The edge of a β-sheet poses a two-part chemical problem: its backbone needs hydrogen-bond partners, while the greasy side chains around it need cover from water. Our target, an Ig-like domain-containing protein from a Pseudonocardiales bacterium, presents just such a site.

Target sequence: MIQVPLPFGLGGFAISVANVSPTNAAGTVQFKDNGTNIDGPVRVFGGVAVGPFTTLRAGQHSVTAVFTPSDPTKFKSSTSNTVTFRF

Starting binder sequence: SNSLDYEPPKVKEYMVLFPLNKNGNGGISVEEIAEIIREALREAVRQAIREAKKEDEEGVDEEEVEKYYEKEIEEITKKAVEEIKKFMKS

Predicted complex (target, then binder):
């Protein structure tokens, strides 16, 4: 049995940023950590969305951003690449 | 084809991460933490703008987007510093 040194990880803080292209795709972005919403959706402006400052627990995280259009007749919802990291 | 722009938008995500473990006489001042957060967010926004320009050659007003997000970055940085201070004082 190999003993792993100490889990002093208390997690950390994170801020997410997303790009939405094309830039005229108006809507909101919901950031998710391991499938769970990080706060509420944020507005897209100029093809950019900046998420809230958030606290994440120690361990493995897979974060995604889900775009929801303001006008679903012009754009579909879509999901970002997954950003994976460990705290 | 002549769809109603049913092409899904491309979404790319960037993260700014701050691991917890500041225990000692942190060699990092609050002003340094604020600067690190500001610069990381600014860089992330600039990367997002560059990606948007690739897709929409002339449709991006870089100055307008940067100006809008400079205010957001300052607000987020201030909140982040406040929370980090609370954590460090505990």
């Amino acid at each position: 049995m190999i003993q792993v040194p100490l889990p002093f990880g208390l997690g950390g803080f994170a801020i997410s940023v997303a790009n939405v292209s094309p830039t005229n795709a108006a809507g909101t972005v919901q950031f998710k950590d391991n499938g769970t919403n990080i706060d509420g959706p944020v507005r897209v402006f100029g093809g950019v969305a900046v998420g809230p400052f958030t606290t994440l627990r120690a361990g493995q995280h897979s974060v995604t951003a889900v775009f929801t259009p303001s006008d679903p007749t012009k754009f579909k919802s879509s999901t970002s690449n997954t950003v994976t990291f460990r705290f | 084809s002549n769809s109603l722009d049913y092409e899904p938008p491309k979404v790319k995500e960037y993260m700014v991460l701050f691991p917890l473990n500041k225990n000692g006489n942190g060699g990092i001042s609050v002003e340094e933490i604020a600067e690190i957060i500001r610069e990381a967010l600014r860089e992330a926004v600039r990367q997002a703008i560059r990606e948007a320009k690739k897709e929409d050659e002339e449709g991006v007003d870089e100055e307008e987007v940067e100006k809008y997000y400079e205010k957001e970055i300052e607000e987020i940085t201030k909140k982040a510093v406040e929370e980090i201070k609370k954590f460090m004082k505990s």

The 90-residue binder lays one strand along target residues 11 to 21, with two helices packed alongside. Every structure and binding outcome here comes from prediction, and nothing has been measured. Each design mutates the best binder so far, which we call the reference.

## Design 1: L4G, V16D and E55K

The binder's Leu4 grazes target Thr73 and Lys74, its Val16 pairs backbones with target Ile15, and its Glu55 rests on target Ser21. For predicted binding, mutating all three is inconsequential, so the reference stays.

The pose shifts, though. Gly4 now pairs with target Asn19, Asp16 loses its strand partner, and binder Pro9 leaves target Ala25, Phe67 and Phe75. The tie therefore says little about any one mutation.

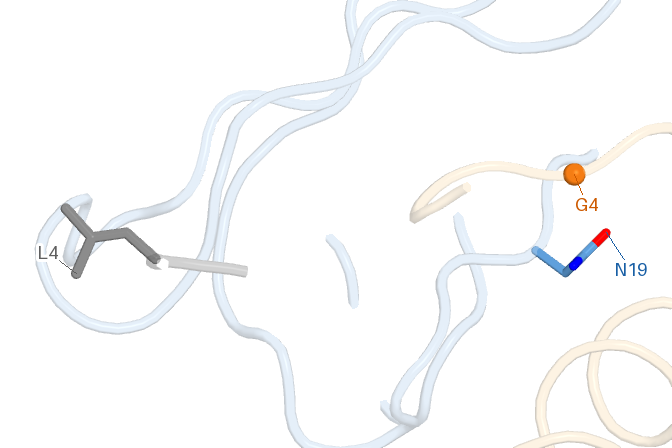
L4G near target Asn19, with the old binder overlaid on the new pose; close-ups show old side chains gray, new ones orange and target residues blue. Only one of the repeated predictions is pictured each time, with dashes for its possible hydrogen bonds; the text goes by what most predictions agree on, which may be fewer bonds.

## Design 2: V11I

Val11, in the binder's strand, packs against target Val20 and Ser80. V11I versus the reference is a predicted tie and is not kept. Isoleucine reaches further, to target residues including Ala18, Val29 and Ala65, so there seems to be room for another carbon but no reward.

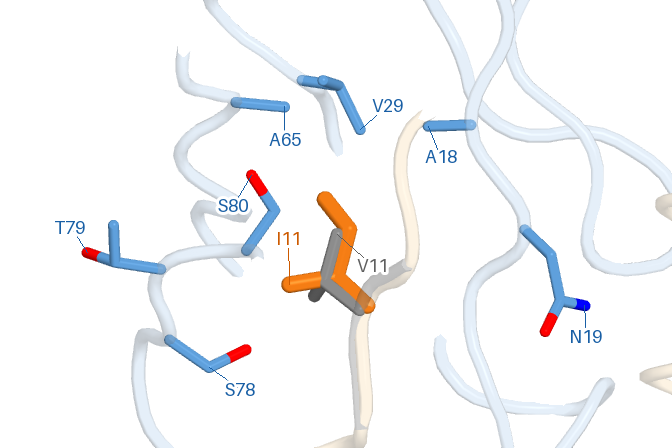
V11I with target Ala18, Val29, Ala65 and Ser80.

## Design 3: E72K

Glu72, on the binder's second helix, has no lasting contact with the target. In the E72K variant, modelled binding is stronger, and this becomes the reference.

Lysine packs on target Val50, taking over from binder Ile76, and hydrogen-bonds to its backbone. The likely advantage is an amine that can donate to a carbonyl, which a carboxylate cannot.

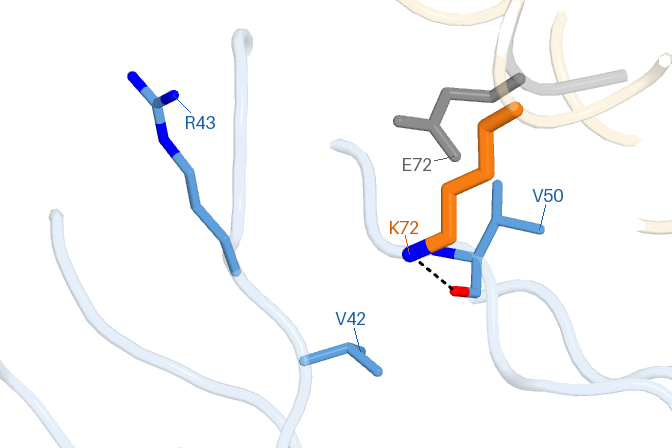
E72K with target Val42, Arg43 and Val50.

## Design 4: I76M

One helical turn along, binder Ile76 sits against target Ile15. I76M is predicted to harm binding and is dropped. Methionine keeps Ile15 and adds target Val50 and Pro52, so its contacts don't explain the loss. Perhaps its flexible chain costs more to hold still.

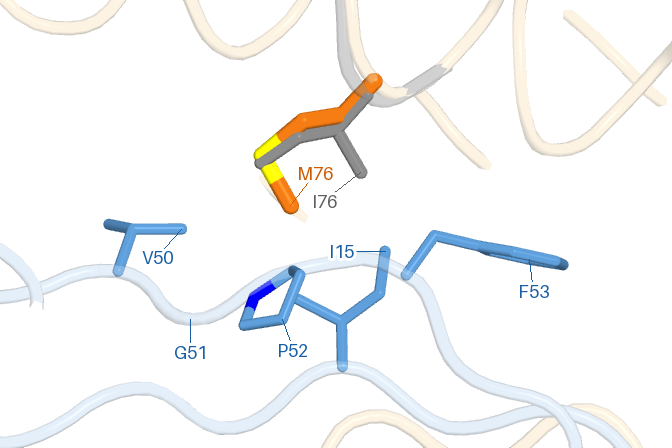
I76M with target Ile15, Val50, Pro52 and Phe53.

## Design 5: F87Y

Near the binder's C-terminus, Phe87 only brushes target Phe13. The predictions put F87Y level with the reference, which stays. Tyrosine skims target Leu10 instead, probably too peripheral for its hydroxyl to matter.

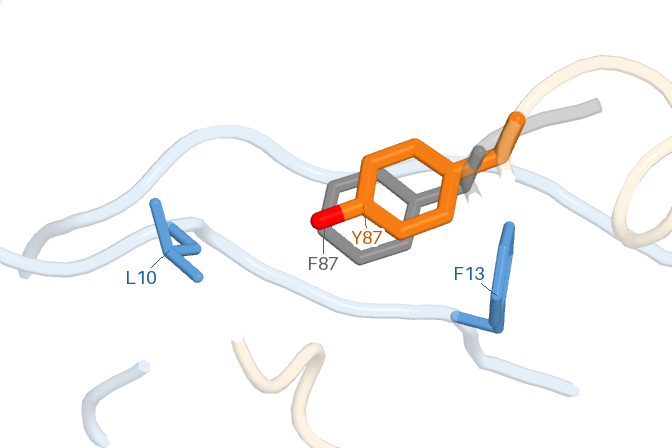
F87Y with target Leu10 and Phe13.

## Design 6: E55A

Glu55, on the binder's first helix, leans on target Ser21. With E55A, binding is expected to be as strong as in the reference, which is retained. Alanine hardly reaches the serine, suggesting that this contact contributes little.

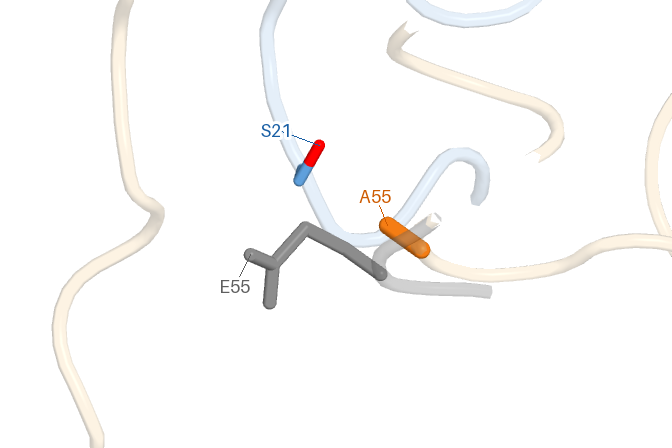
E55A with target Ser21.

## Design 7: E13Q

Glu13, in the binder's strand, lies among target Phe31, Val63, Thr64 and Val83, with hydrogen bonds that include Ser16, Ser80 and the Ala65 backbone. E13Q benefits predicted binding and joins E72K in the reference.

Glutamine keeps the packing and the Ser80 bond, and bonds to the target's Val63 backbone. A neutral amide is probably cheaper than a charge to bury in this largely hydrophobic pocket, and it can both donate and accept hydrogen bonds.

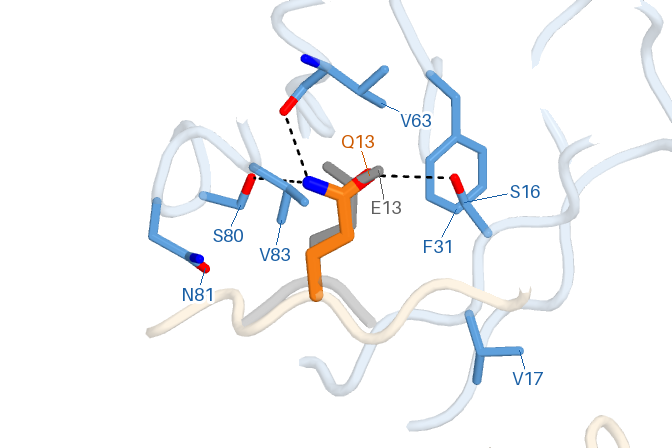
E13Q with target Ser16, Phe31, Val63, Ser80 and Val83.

## Design 8: Y68I

Tyr68, on the binder's second helix, packs on target Phe45. Against Y68I, the predicted advantage goes to the reference. Isoleucine still touches Phe45, but binder Glu64 loses that ring and binder Val65 loses target Val48. A flat aromatic side chain may seat this part of the helix better.

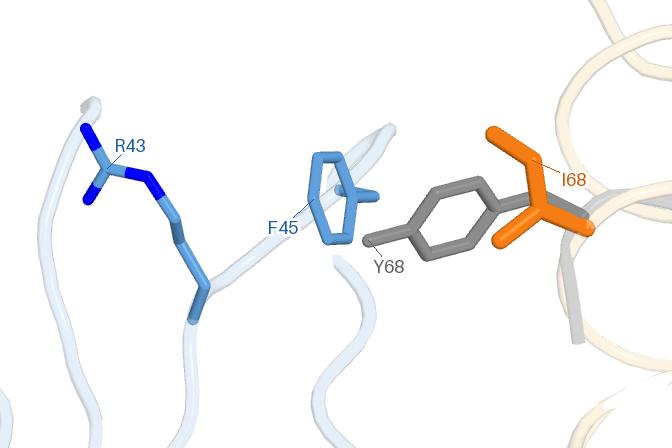
Y68I with target Arg43 and Phe45.

## Design 9: L20R

Just past the binder's strand, Leu20 covers target Gly11, Gly12 and Phe13 and pairs backbones with Gly11. The L20R variant binds more weakly in the model and is discarded.

Arginine keeps the backbone bond but trades that packing for target Leu10. Glycines beside an aromatic ring offer a shallow surface that likely suits leucine better than a long, charged chain.

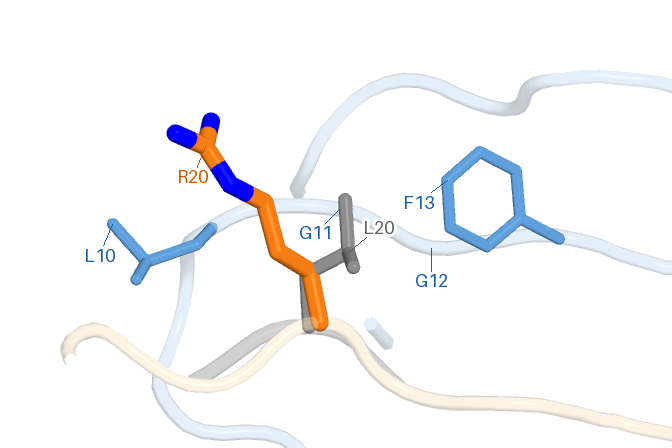
L20R with target Leu10, Gly11, Gly12 and Phe13.

## Design 10: P8L, L17A and E83R

Binder Pro8 skims target residues 76 to 78, binder Leu17 packs on target Gln3, Ala14, Phe85 and Phe87, and binder Glu83 rests on target Phe53. Together, the mutations are very harmful to predicted binding, and none is kept.

Leu8 packs on target Ser78 and Arg83 stays on Phe53, while Ala17 retains only Phe87. Lost hydrophobic cover at position 17 is a plausible cause, but this design cannot isolate it.

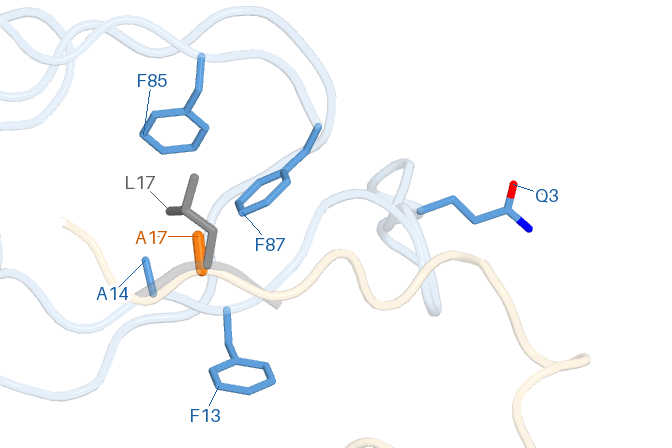
L17A with target Gln3, Ala14, Phe85 and Phe87.

## Design 11: K10R, A80F and F87V

The binder's Lys10 pairs backbones with target Ser21, its Ala80 touches target Phe53, and its Phe87 grazes target Leu10. The predicted advantage goes to the variant, and all three mutations enter the reference.

Arg10 keeps the backbone bond, Val87 just brushes target Phe13, and Phe80 spans target Phe13, Ile15 and Phe53. Filling that hydrophobic patch is an appealing explanation, though the credit belongs to the set.

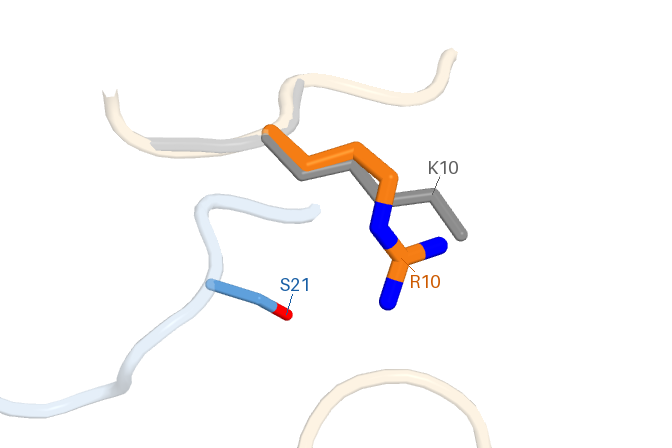
K10R with target Ser21.

## Design 12: D5A

In the reference, binder Asp5 sits in the N-terminal loop with no stable target contact. Computed binding is about as strong with D5A, so the reference stands. Alanine finds no partner either, consistent with a position that matters little.

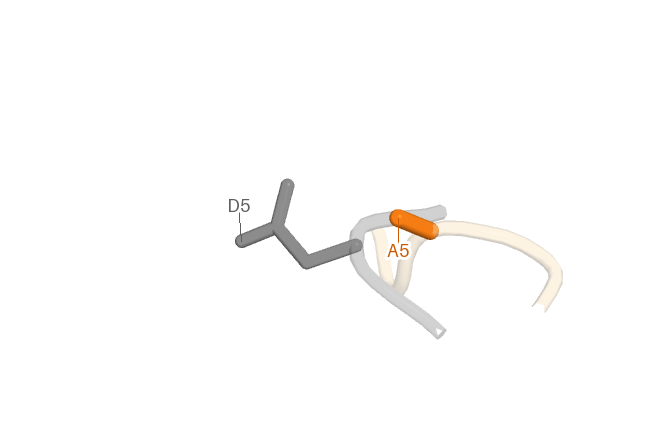
D5A, with the old binder overlaid on the new pose and no target residue close enough to draw.

## Design 13: V16F

In mid-strand, binder Val16 both pairs with and packs on target Ile15. V16F does great harm to predicted binding and is dropped.

The backbone bond survives but the packing goes, and the neighboring binder residues Tyr14 and Leu17 lose packing on target Val17 and Ala14. The ring may be too bulky for this pose. Aspartate here gave a tie in design 1, but with other mutations and a different pose.

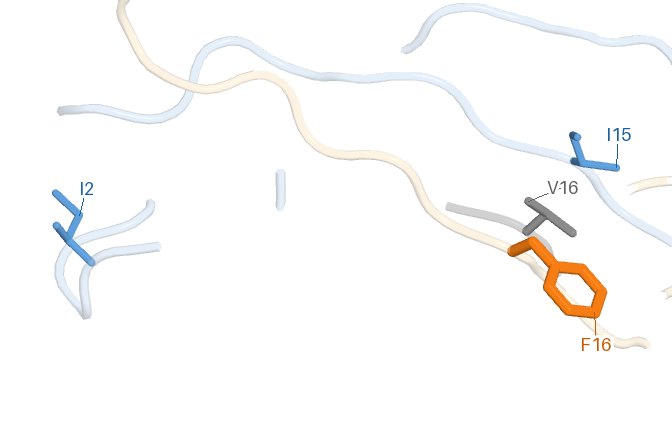
V16F with target Ile2 and Ile15.

## Design 14: F18V

Binder Phe18 packs on target Val4 and Phe13 and pairs backbones with the latter. Set against F18V, the reference has the predicted advantage and stays. Valine keeps both Phe13 interactions but loses Val4, probably because it is too short to bridge the two.

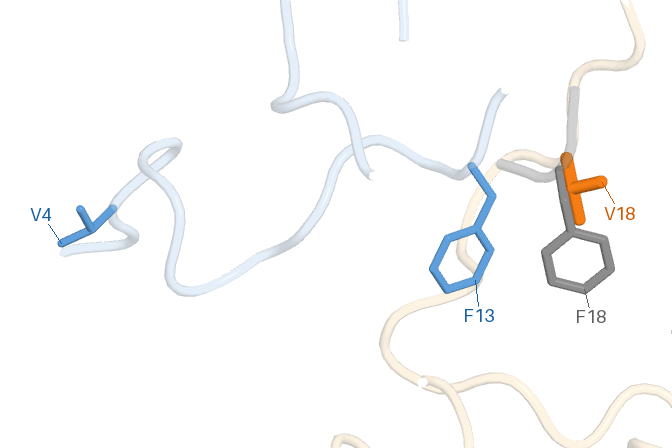
F18V with target Val4 and Phe13.

## Design 15: V65L

Val65, on the binder's second helix, nestles against target Phe45, Gly46 and Val48. In the V65L variant, modelled binding is weaker, so valine remains. Leucine loses Val48, and binder Lys72 loses its hold on target Val50. The longer side chain may nudge the helix out of place.

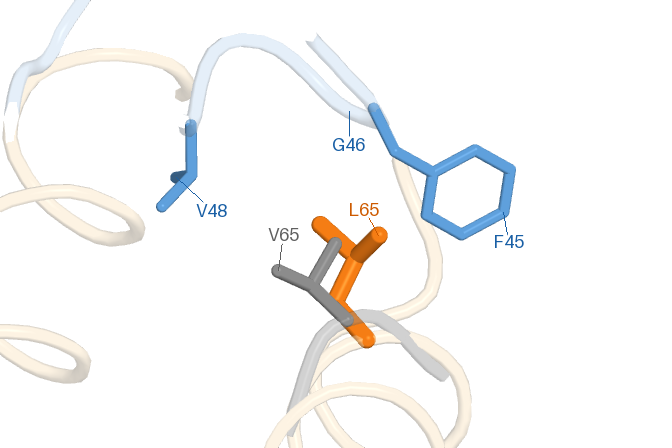
V65L with target Phe45, Gly46 and Val48.

## Design 16: E64L

Binder Glu64 also lies against target Phe45. E64L is inconsequential for predicted binding and is not adopted. Leucine makes the same contact, suggesting that glutamate's carbon chain already supplies enough cover.

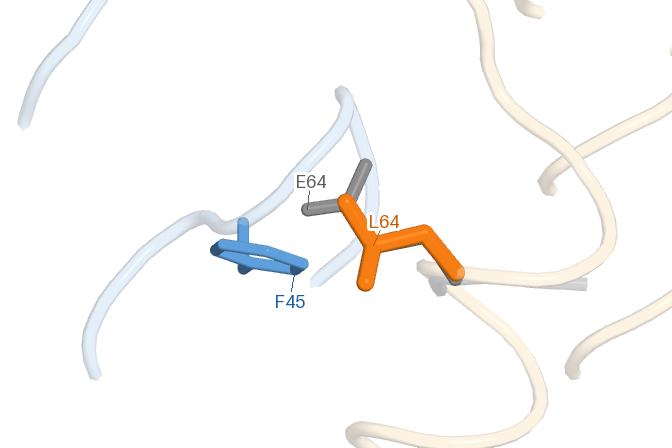
E64L with target Phe45.

## What this target wants

The best binder is design 11, carrying K10R, E13Q, E72K, A80F and F87V. Its interface is confidently modelled, and its predicted binding is far better than the starting binder's.

Final binder sequence: SNSLDYEPPRVKQYMVLFPLNKNGNGGISVEEIAEIIREALREAVRQAIREAKKEDEEGVDEEEVEKYYEKKIEEITKKFVEEIKKVMKS

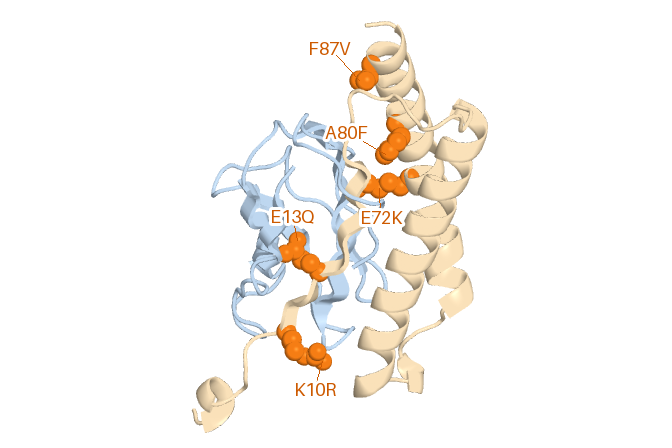
The final complex, with the target pale blue, the binder pale orange and mutated side chains as orange spheres.

The predictions favor a binder strand paired along target residues 11 to 21, with side chains matched to each patch. That means a neutral amide at binder position 13, compact valine at 16, an aromatic ring at 18 and leucine at 20. Leu17 over target Phe85 and Phe87 also looks worth keeping, though it was only changed alongside other residues.

On the binder's second helix, they favor Val65 and Tyr68 around target Phe45, a lysine at 72 to reach the target's Val50 backbone, and isoleucine at 76. Phe80 against target Phe13, Ile15 and Phe53 belongs to a favored trio. Binder positions 5, 11, 55, 64 and 87 tolerate the single mutations tried.

The predictions argue against charge at binder positions 13 and 20, extra bulk at 16 and 65, and giving up the rings at 18 and 68. Touching more of the target is not enough, as methionine at 76 illustrates.